The target is a protein adenylyltransferase from Pseudomonadota, or possibly one domain of it. Its binding site is mostly helical, with some loop residues, and mixes hydrophobic side chains with polar and charged ones. A 69-residue minibinder meets it through its second and third helices. All structures and changes in binding described here come from computation, not experiment.

Target sequence: MDIAKGDTRFCTFPRIEIEANKLFKQLEQQNYFQGLAKPVLIQKIADFYCEVNVIHPFREGNGRTQRIFFEHLLAHCGYGVQWSKINNKEVWIQANIDGFNCRLDGLIAIFEACIITPE

Starting binder: MMEEVKRRLAEVEEAVNNNGKLSQSDKVGIIALARGIFPIFIKTMEQGGTEADLQRFKRYMQRIYDLYN

In silico complex, binder last:
């Protein structure tokens, strides 16, 4: 299934701006995930990552925009991200599909591997 | 410091919106990124942000700048 095709009607330009602002407001209301124990933070990040994928507000074509955002958010929480630890494309794709269906196990496992303490 | 950061966000948005070489999709994505990142940086510095936090933000700003230049 081509997820990008399925989101066209809900992800038009005016709708994307509205939904992105809602996501950023929700993040602010959750205090940008500060002060959470790492296992709880990872669950919040996995859930938020799925919300971002549904709305797809970072429309730049190679995913750099989305990676920059999450790197900054996690740095705010005191963590780094090593995207290179996501080295199995099929596992990554399946984890994102599962997340779209509200099953976070795969994304949590992946983020456990790639979210690191920067020292 | 906070008013300067807000002014910087407005400058980024204006520059992106006026960039005739960007597709509408790219404009939307870059502006969304800037709008998401600037408040996080403001919060970091309000809570006692470090020189490392500032240097990291400058690197993210350069990466954003590179998206529309």
């Amino acid at each position: 299934m081509d997820i990008a095709k399925g989101d066209t009607r809900f992800c038009t330009f005016p709708r994307i701006e509205i939904e992105a602002n809602k996501l950023f407001k929700q993040l602010e209301q959750q205090n940008y995930f500060q002060g959470l124990a790492k296992p709880v933070l990872i669950q919040k990040i996995a859930d938020f990552y799925c919300e971002v994928n549904v709305i797809h507000p970072f429309r730049e074509g190679n995913g750099r925009t989305q990676r920059i955002f999450f790197e900054h958010l996690l740095a705010h929480c005191g963590y780094g991200v090593q995207w290179s630890k996501i080295n199995n494309k099929e596992v990554w794709i399946q984890a994102n599909i599962d997340g779209f269906n509200c099953r976070l196990d795969g994304l949590i496992a992946i983020f456990e591997a790639c979210i690191i303490t920067p020292e | 410091m906070m008013e300067e950061v807000k002014r910087r966000l407005a400058e980024v948005e204006e520059a992106v919106n006026n960039n005739g070489k960007l597709s509408q999709s790219d404009k939307v994505g870059i502006i969304a990124l800037a709008r998401g990142i600037f408040p996080i940086f403001i919060k970091t510095m309000e809570q006692g942000g470090t020189e490392a936090d500032l240097q990291r933000f400058k690197r993210y700003m350069q990466r954003i700048y590179d998206l529309y230049n």

Every substitution is made in the binder, and each mutant is built from and compared with the incumbent, the best design so far.

## Mutant 1: Phe41His

Phe41, in the binder's second helix, only grazes the target's His72. Can I order Phe41His without worrying about losing binding?

Yes, predicted binding improves greatly, and this mutant becomes the incumbent. His41 packs against the target's His72 and hydrogen-bonds to it, probably benefiting from ring nitrogens that phenylalanine lacks. Contacts shift elsewhere too: the binder's Ile64 now reaches the target's Thr65 and Ile68, while the binder's Ser25 loses a hydrogen bond and its Leu33 trades the target's Ile68 for Gln66. The gain may therefore reflect a broader resettling.

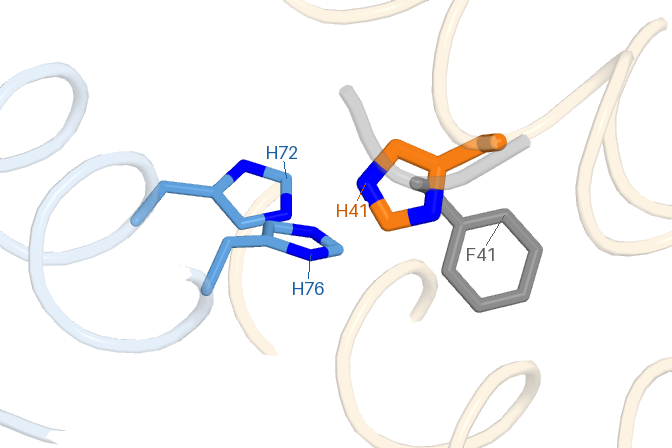
Phe41His beside the target's His72 and His76, with the old side chain in gray, the new one in orange and target residues in blue. Only one of the repeated predictions is pictured each time, with dashes for its possible hydrogen bonds; the text follows the consensus of the predictions, so the two can differ.

## Mutant 2: Asp26Trp

Asp26, early in the second helix, has no steady contact with the target. Would Asp26Trp disrupt binding?

Yes, predicted binding falls sharply, and the incumbent stays. Trp26 packs against the target's Glu60 and Gly61, but the contacts that the binder's Leu33 and Ile64 just gained disappear. A bulky ring against this polar stretch may unsettle the packing farther along.

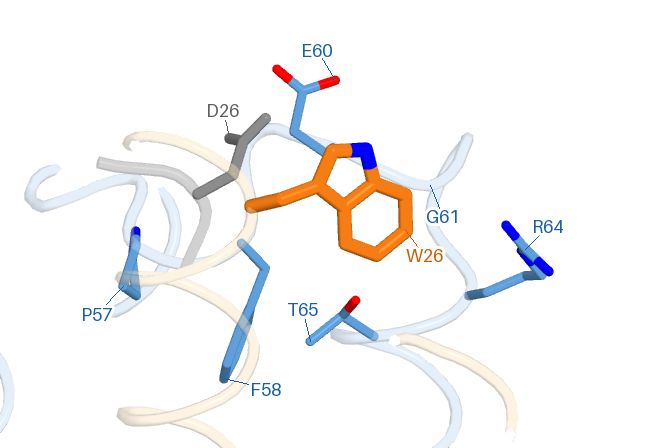
Asp26Trp with the target's Pro57, Phe58, Glu60, Gly61, Arg64 and Thr65.

## Mutant 3: Asp26Ala

The same aspartate, with no steady target partner, is now shortened. Does Asp26Ala enhance binding?

No, it is predicted to reduce binding greatly, and it is dropped. The mutant has no reliably modelled position on the target, so there are no contacts to interpret. Bulk alone cannot account for both results at this position, and the incumbent's contacts do not reveal what aspartate contributes.

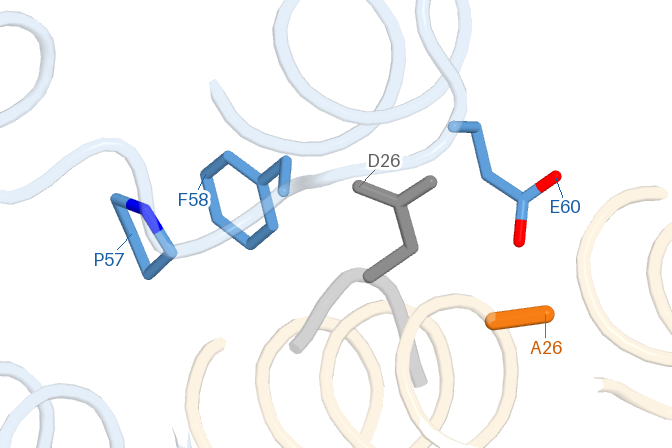
Asp26Ala near the target's Pro57, Phe58 and Glu60.

## Mutant 4: Gly36Ser

Gly36, midway along the second helix, lies in faint contact with the target's Phe24, Tyr32 and Phe69. What does Gly36Ser do to complex formation?

Complex formation is predicted to be strongly disfavoured, so glycine stays. Ser36 packs against the target's Phe24 and Phe69, but the binder shifts, and its Val28, Leu33 and Ile64 each lose a partner as other contacts form. Glycine probably lets the helix lie close to these rings, where even a small polar side chain acts as a wedge.

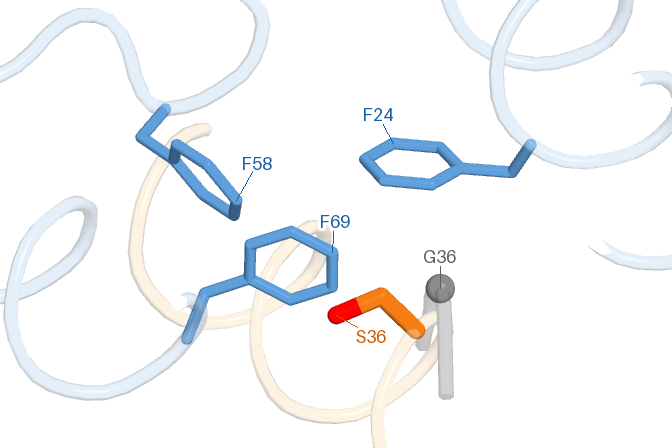
Gly36Ser facing the target's Phe24, Phe58 and Phe69.

## Mutant 5: Gly29Phe

Gly29, on the same helix, just brushes the target's Ile16 and Phe58. In your view, is Gly29Phe a gain or a loss for binding?

It is a clear predicted gain, and this mutant takes over as incumbent. Phe29 packs against the target's Ile16, Val52, Ile55, His56 and Asn62, although the binder's Leu33 loses touch with the target's Phe58. The ring appears to fill a partly hydrophobic pocket that glycine leaves empty. Unlike position 36, this one seems to have room for a side chain.

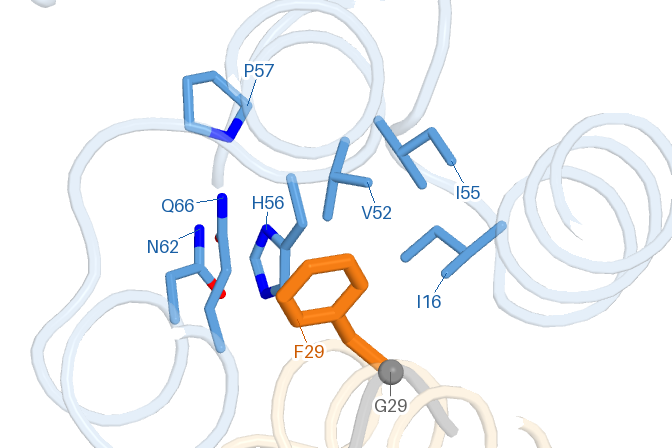
Gly29Phe among the target's Ile16, Val52, Ile55, His56, Pro57, Asn62 and Gln66.

## Mutant 6: Val28Ala

Neighbouring Val28 rests on the target's Phe13, Ile16 and Glu17. What is the call on Val28Ala: keep, cut or indifferent?

Indifferent; predicted binding is flat, and the incumbent retains valine. Ala28 gives up the target's Glu17 but still touches Phe13 and Ile16, suggesting that a methyl group covers this hydrophobic patch adequately.

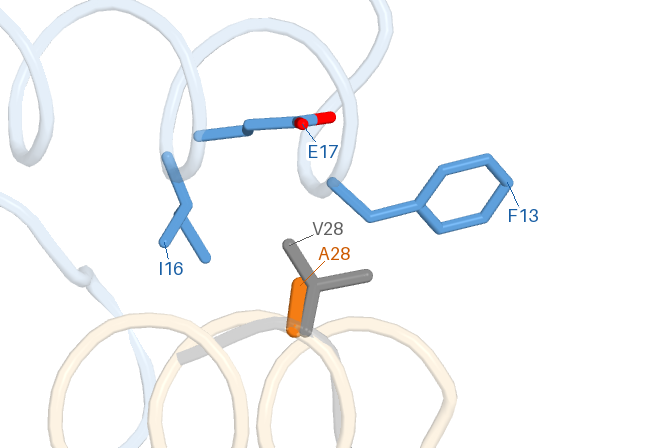
Val28Ala against the target's Phe13, Ile16 and Glu17.

## Mutant 7: Ser25Asp

Ser25, near the start of the second helix, touches the target's Phe13. Can I order Ser25Asp without putting binding at risk?

Yes, binding is expected to hold steady, though with no gain the substitution is not adopted. Asp25 touches the target's Ile16 instead. It finds no charged partner, so this looks like an exchange of one minor contact for another.

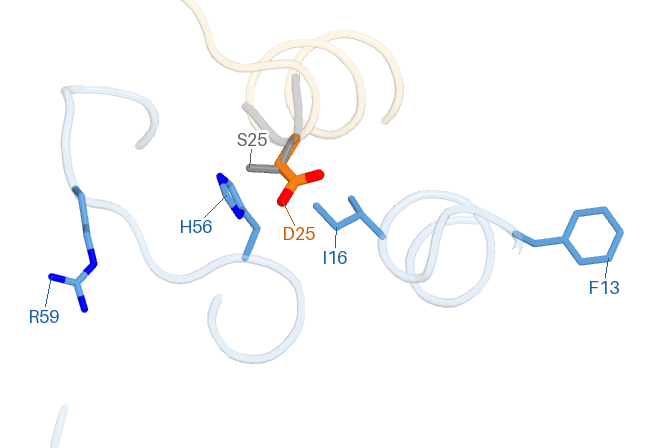
Ser25Asp with the target's Phe13, Ile16, His56 and Arg59.

## Mutant 8: Gln24Glu/Tyr60His

Gln24, in the second helix, packs against the target's Phe13. Tyr60, in the third, lies against the target's Ile68, Glu71 and His72. Would Gln24Glu/Tyr60His disrupt binding?

No, predicted binding plainly improves, and both substitutions enter the incumbent. Glu24 still touches the target's Phe13. His60 preserves the tyrosine's packing and adds a hydrogen bond to the target's His72, which the binder's Phe57 now also touches. A better fit around that histidine is a plausible cause, but neither substitution is tested alone, so the credit belongs to the pair.

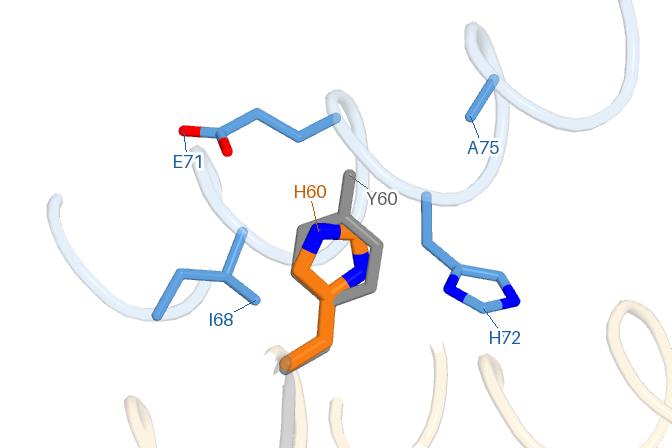
Tyr60His beside the target's Ile68, Glu71, His72 and Ala75.

## Mutant 9: Arg35Phe

Arg35, in the second helix, forms a salt bridge with the target's Glu17. Does Arg35Phe enhance binding?

No, predicted binding is essentially unaltered, and arginine remains. Phe35 finds no steady partner. The salt bridge goes, as does a hydrogen bond that the binder's Asp26 by now makes to the target's Asn62. The bridge may be worth little because water competes well for exposed charges.

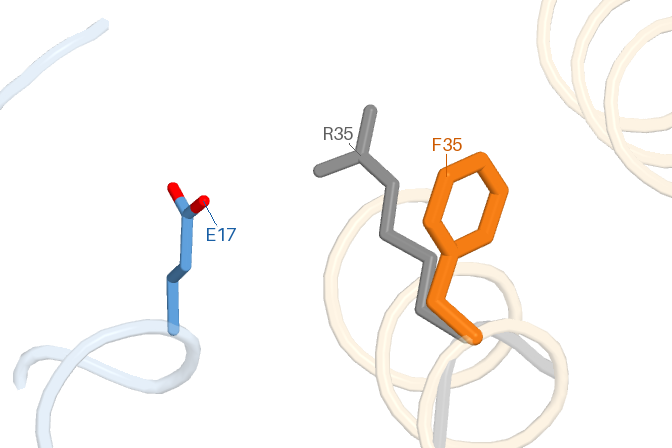
Arg35Phe near the target's Glu17.

## Mutant 10: Ala32Val

The binder's Ala32, in the second helix, lightly touches the target's Ala20 and Phe24. What outcome would you predict for Ala32Val?

Complex formation is predicted to be about the same, so the incumbent is unchanged. Val32 packs against the target's Glu17 and Ala20. There seems to be room for its branch, but the added contact may just offset valine's poorer fit to a helix.

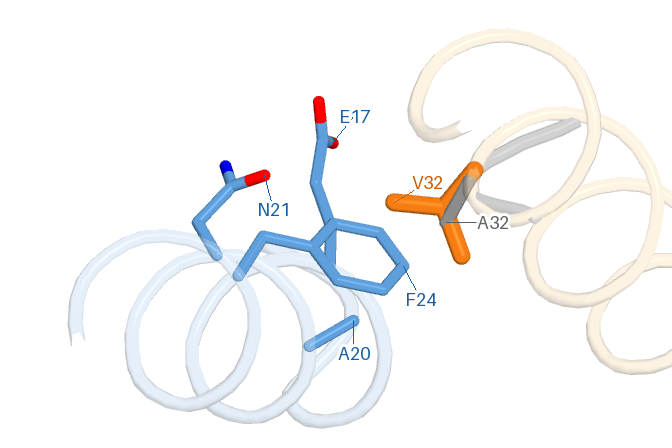
Ala32Val with the target's Glu17, Ala20, Asn21 and Phe24.

## Mutant 11: Tyr68Phe

The binder's Tyr68, at the end of the third helix, hydrogen-bonds to the target's Thr65 and to the backbone of its Gly61. Is Tyr68Phe a gain or a loss?

Seemingly neither; the prediction is a wash, and tyrosine stays. Without the hydroxyl, Phe68 loses these bonds and only skims the target's Thr65. They may do little more than replace the bonds that the same groups make with water.

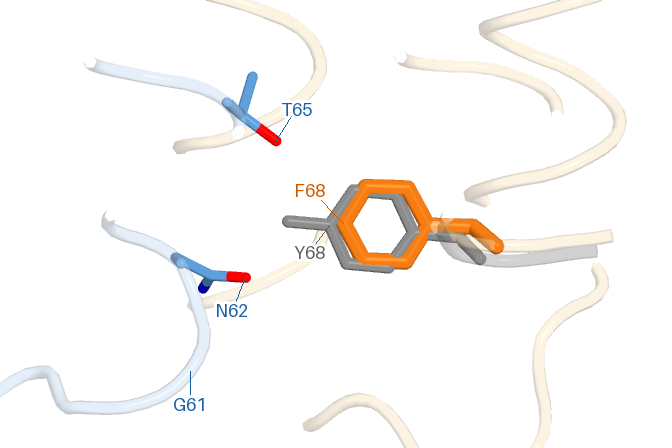
Tyr68Phe near the target's Gly61, Asn62 and Thr65.

## Mutant 12: Asp26Val

In the present incumbent, Asp26 hydrogen-bonds to the target's His56 and Asn62. Should Asp26Val be kept, cut or met with indifference?

Indifference; computed binding barely moves, and aspartate is retained. Val26 packs against the target's Glu60, while the binder's Ser25 picks up a hydrogen bond to the target's His56, perhaps compensating. Aspartate is thus not indispensable here. Tryptophan and alanine were tested in an earlier incumbent, so the contrast could reflect either valine's intermediate size or support from the intervening substitutions.

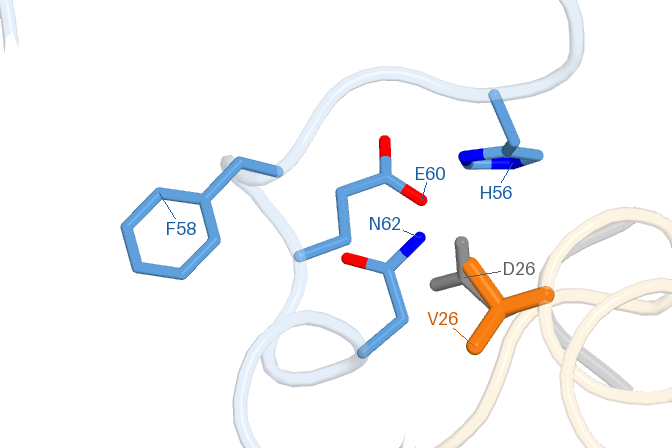
Asp26Val with the target's His56, Phe58, Glu60 and Asn62.

## Mutant 13: Pro39Ala

Pro39 sits within the second helix and has only glancing contact with the target's Tyr32. Can I order Pro39Ala without fear of losing binding?

Yes, predicted binding holds level, but the substitution is not carried forward. Ala39 touches the target's Tyr32 just as lightly. The binder's Ile30 loses the target's Thr65, and its Arg35 loses the salt bridge. Alanine generally suits a helix better than proline, but no net benefit appears here.

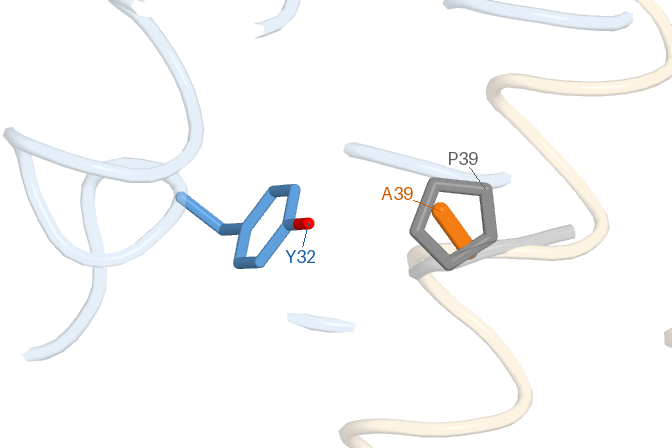
Pro39Ala beside the target's Tyr32.

## Mutant 14: Lys43Trp/Phe57Leu

Lys43, in the second helix, packs against the target's Tyr32 and His76, and Phe57, in the third, against the target's His72. Would Lys43Trp/Phe57Leu disrupt binding?

Yes, the predicted disruption is severe, and the pair is discarded. Neither new residue holds a steady contact. The binder shifts, its Phe29 losing the target's Ile55 and Asn62 and its Asp26 losing the bond to Asn62. Tryptophan may fit poorly where a flexible lysine lay, or leucine may fail to replace the aromatic ring; their effects cannot be separated.

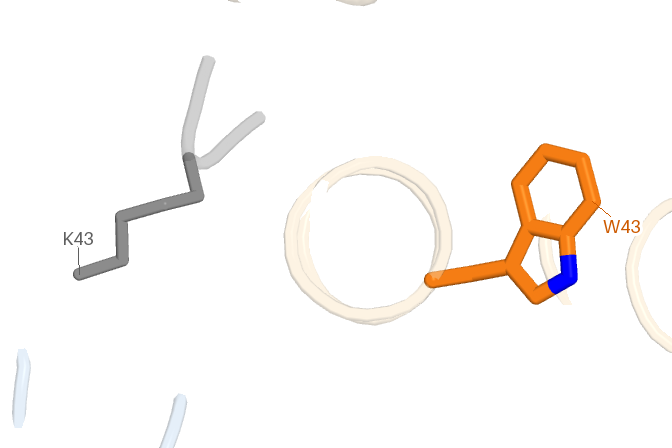
Lys43Trp, with the old binder laid onto the new pose and no target residue close enough to draw.

## Mutant 15: Ile30Leu/Thr44Gln

In the second helix, Ile30 packs against the target's Asn62 and Thr65, while Thr44 hydrogen-bonds to the target's His76. Does Ile30Leu/Thr44Gln enhance binding?

No, predicted binding is much weaker, and the incumbent stands. The complex cannot be modelled with confidence, so contacts offer no explanation. Both substitutions preserve chemical character while changing branching or reach, which hints that shape matters at one or both positions.

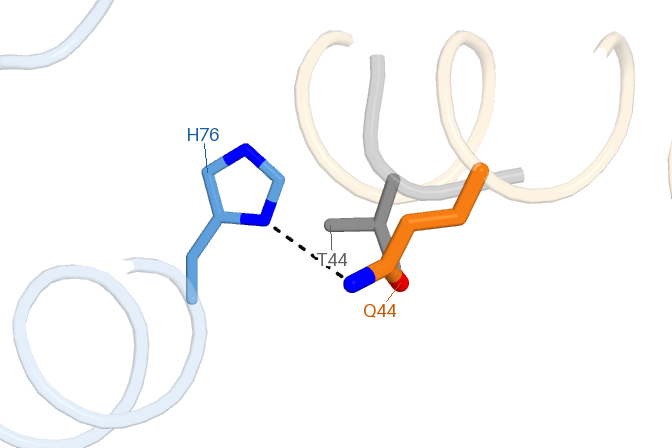
Thr44Gln near the target's His76.

## Mutant 16: Ile37Val

Ile37, in the middle of the second helix, packs against the target's Phe69 and His72. How would Ile37Val affect complex formation?

It is predicted to leave complex formation largely unaffected, and isoleucine stays. Val37 touches the same target residues, so a shorter branched hydrophobic side chain appears sufficient.

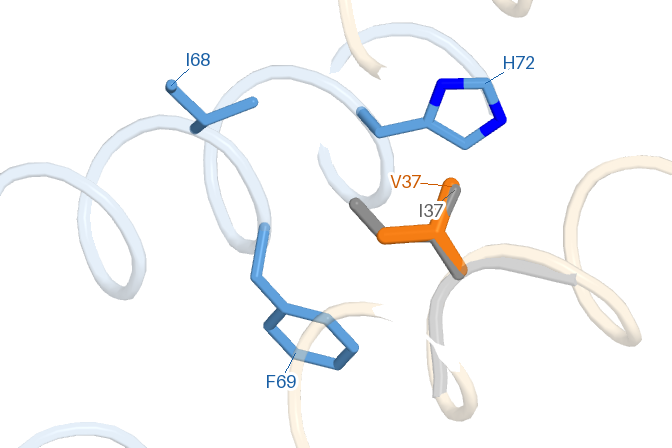
Ile37Val with the target's Ile68, Phe69 and His72.

## The resulting design

The best design is mutant 8, which carries Gln24Glu/Gly29Phe/Phe41His/Tyr60His relative to the start. Its interface is confidently modelled, and its predicted binding is far better than the starting binder's.

Final binder: MMEEVKRRLAEVEEAVNNNGKLSESDKVFIIALARGIFPIHIKTMEQGGTEADLQRFKRHMQRIYDLYN

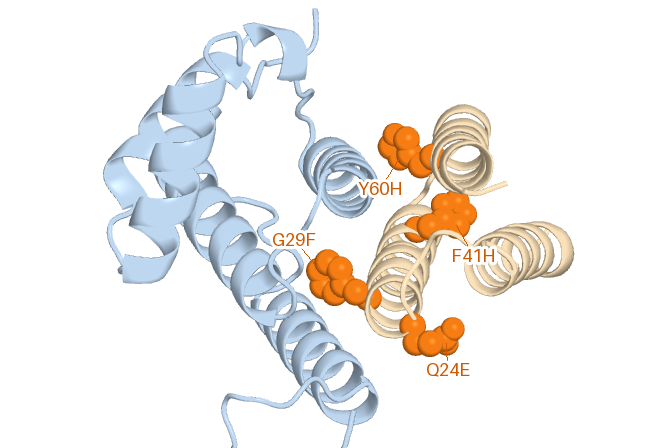
The whole final complex, with the target in pale blue, the binder in pale orange and side chains that differ from the start as orange spheres.

## What this target wants

The predictions favor a binder helix with phenylalanine at position 29, filling the pocket by the target's Ile16, Val52 and Ile55, and glycine at 36, close to the target's Phe24 and Phe69. The binder's Leu33, Ile37 and Ile40 supply hydrophobic packing around that Phe69, and its Ile64 covers the target's Thr65 and Ile68. Of these, only position 37 is varied, and it accepts valine.

Near the target's His72, the predictions favor rings that can hydrogen-bond. Histidine at binder position 41 gives the largest predicted gain, although its direct contact is no longer steady in the final model. Histidine at 60 does bond there, but its benefit is seen only together with Glu24.

Binder positions 25, 28, 32, 35, 39 and 68 each tolerate the substitution tried, so Arg35's salt bridge and Tyr68's hydrogen bonds look optional. Position 26 is best left as aspartate, though valine serves in the final background. The predictions argue against tryptophan or alanine at 26, serine at 36, and the pairs Lys43Trp/Phe57Leu and Ile30Leu/Thr44Gln. They also caution that a new contact can come at the expense of the fit elsewhere.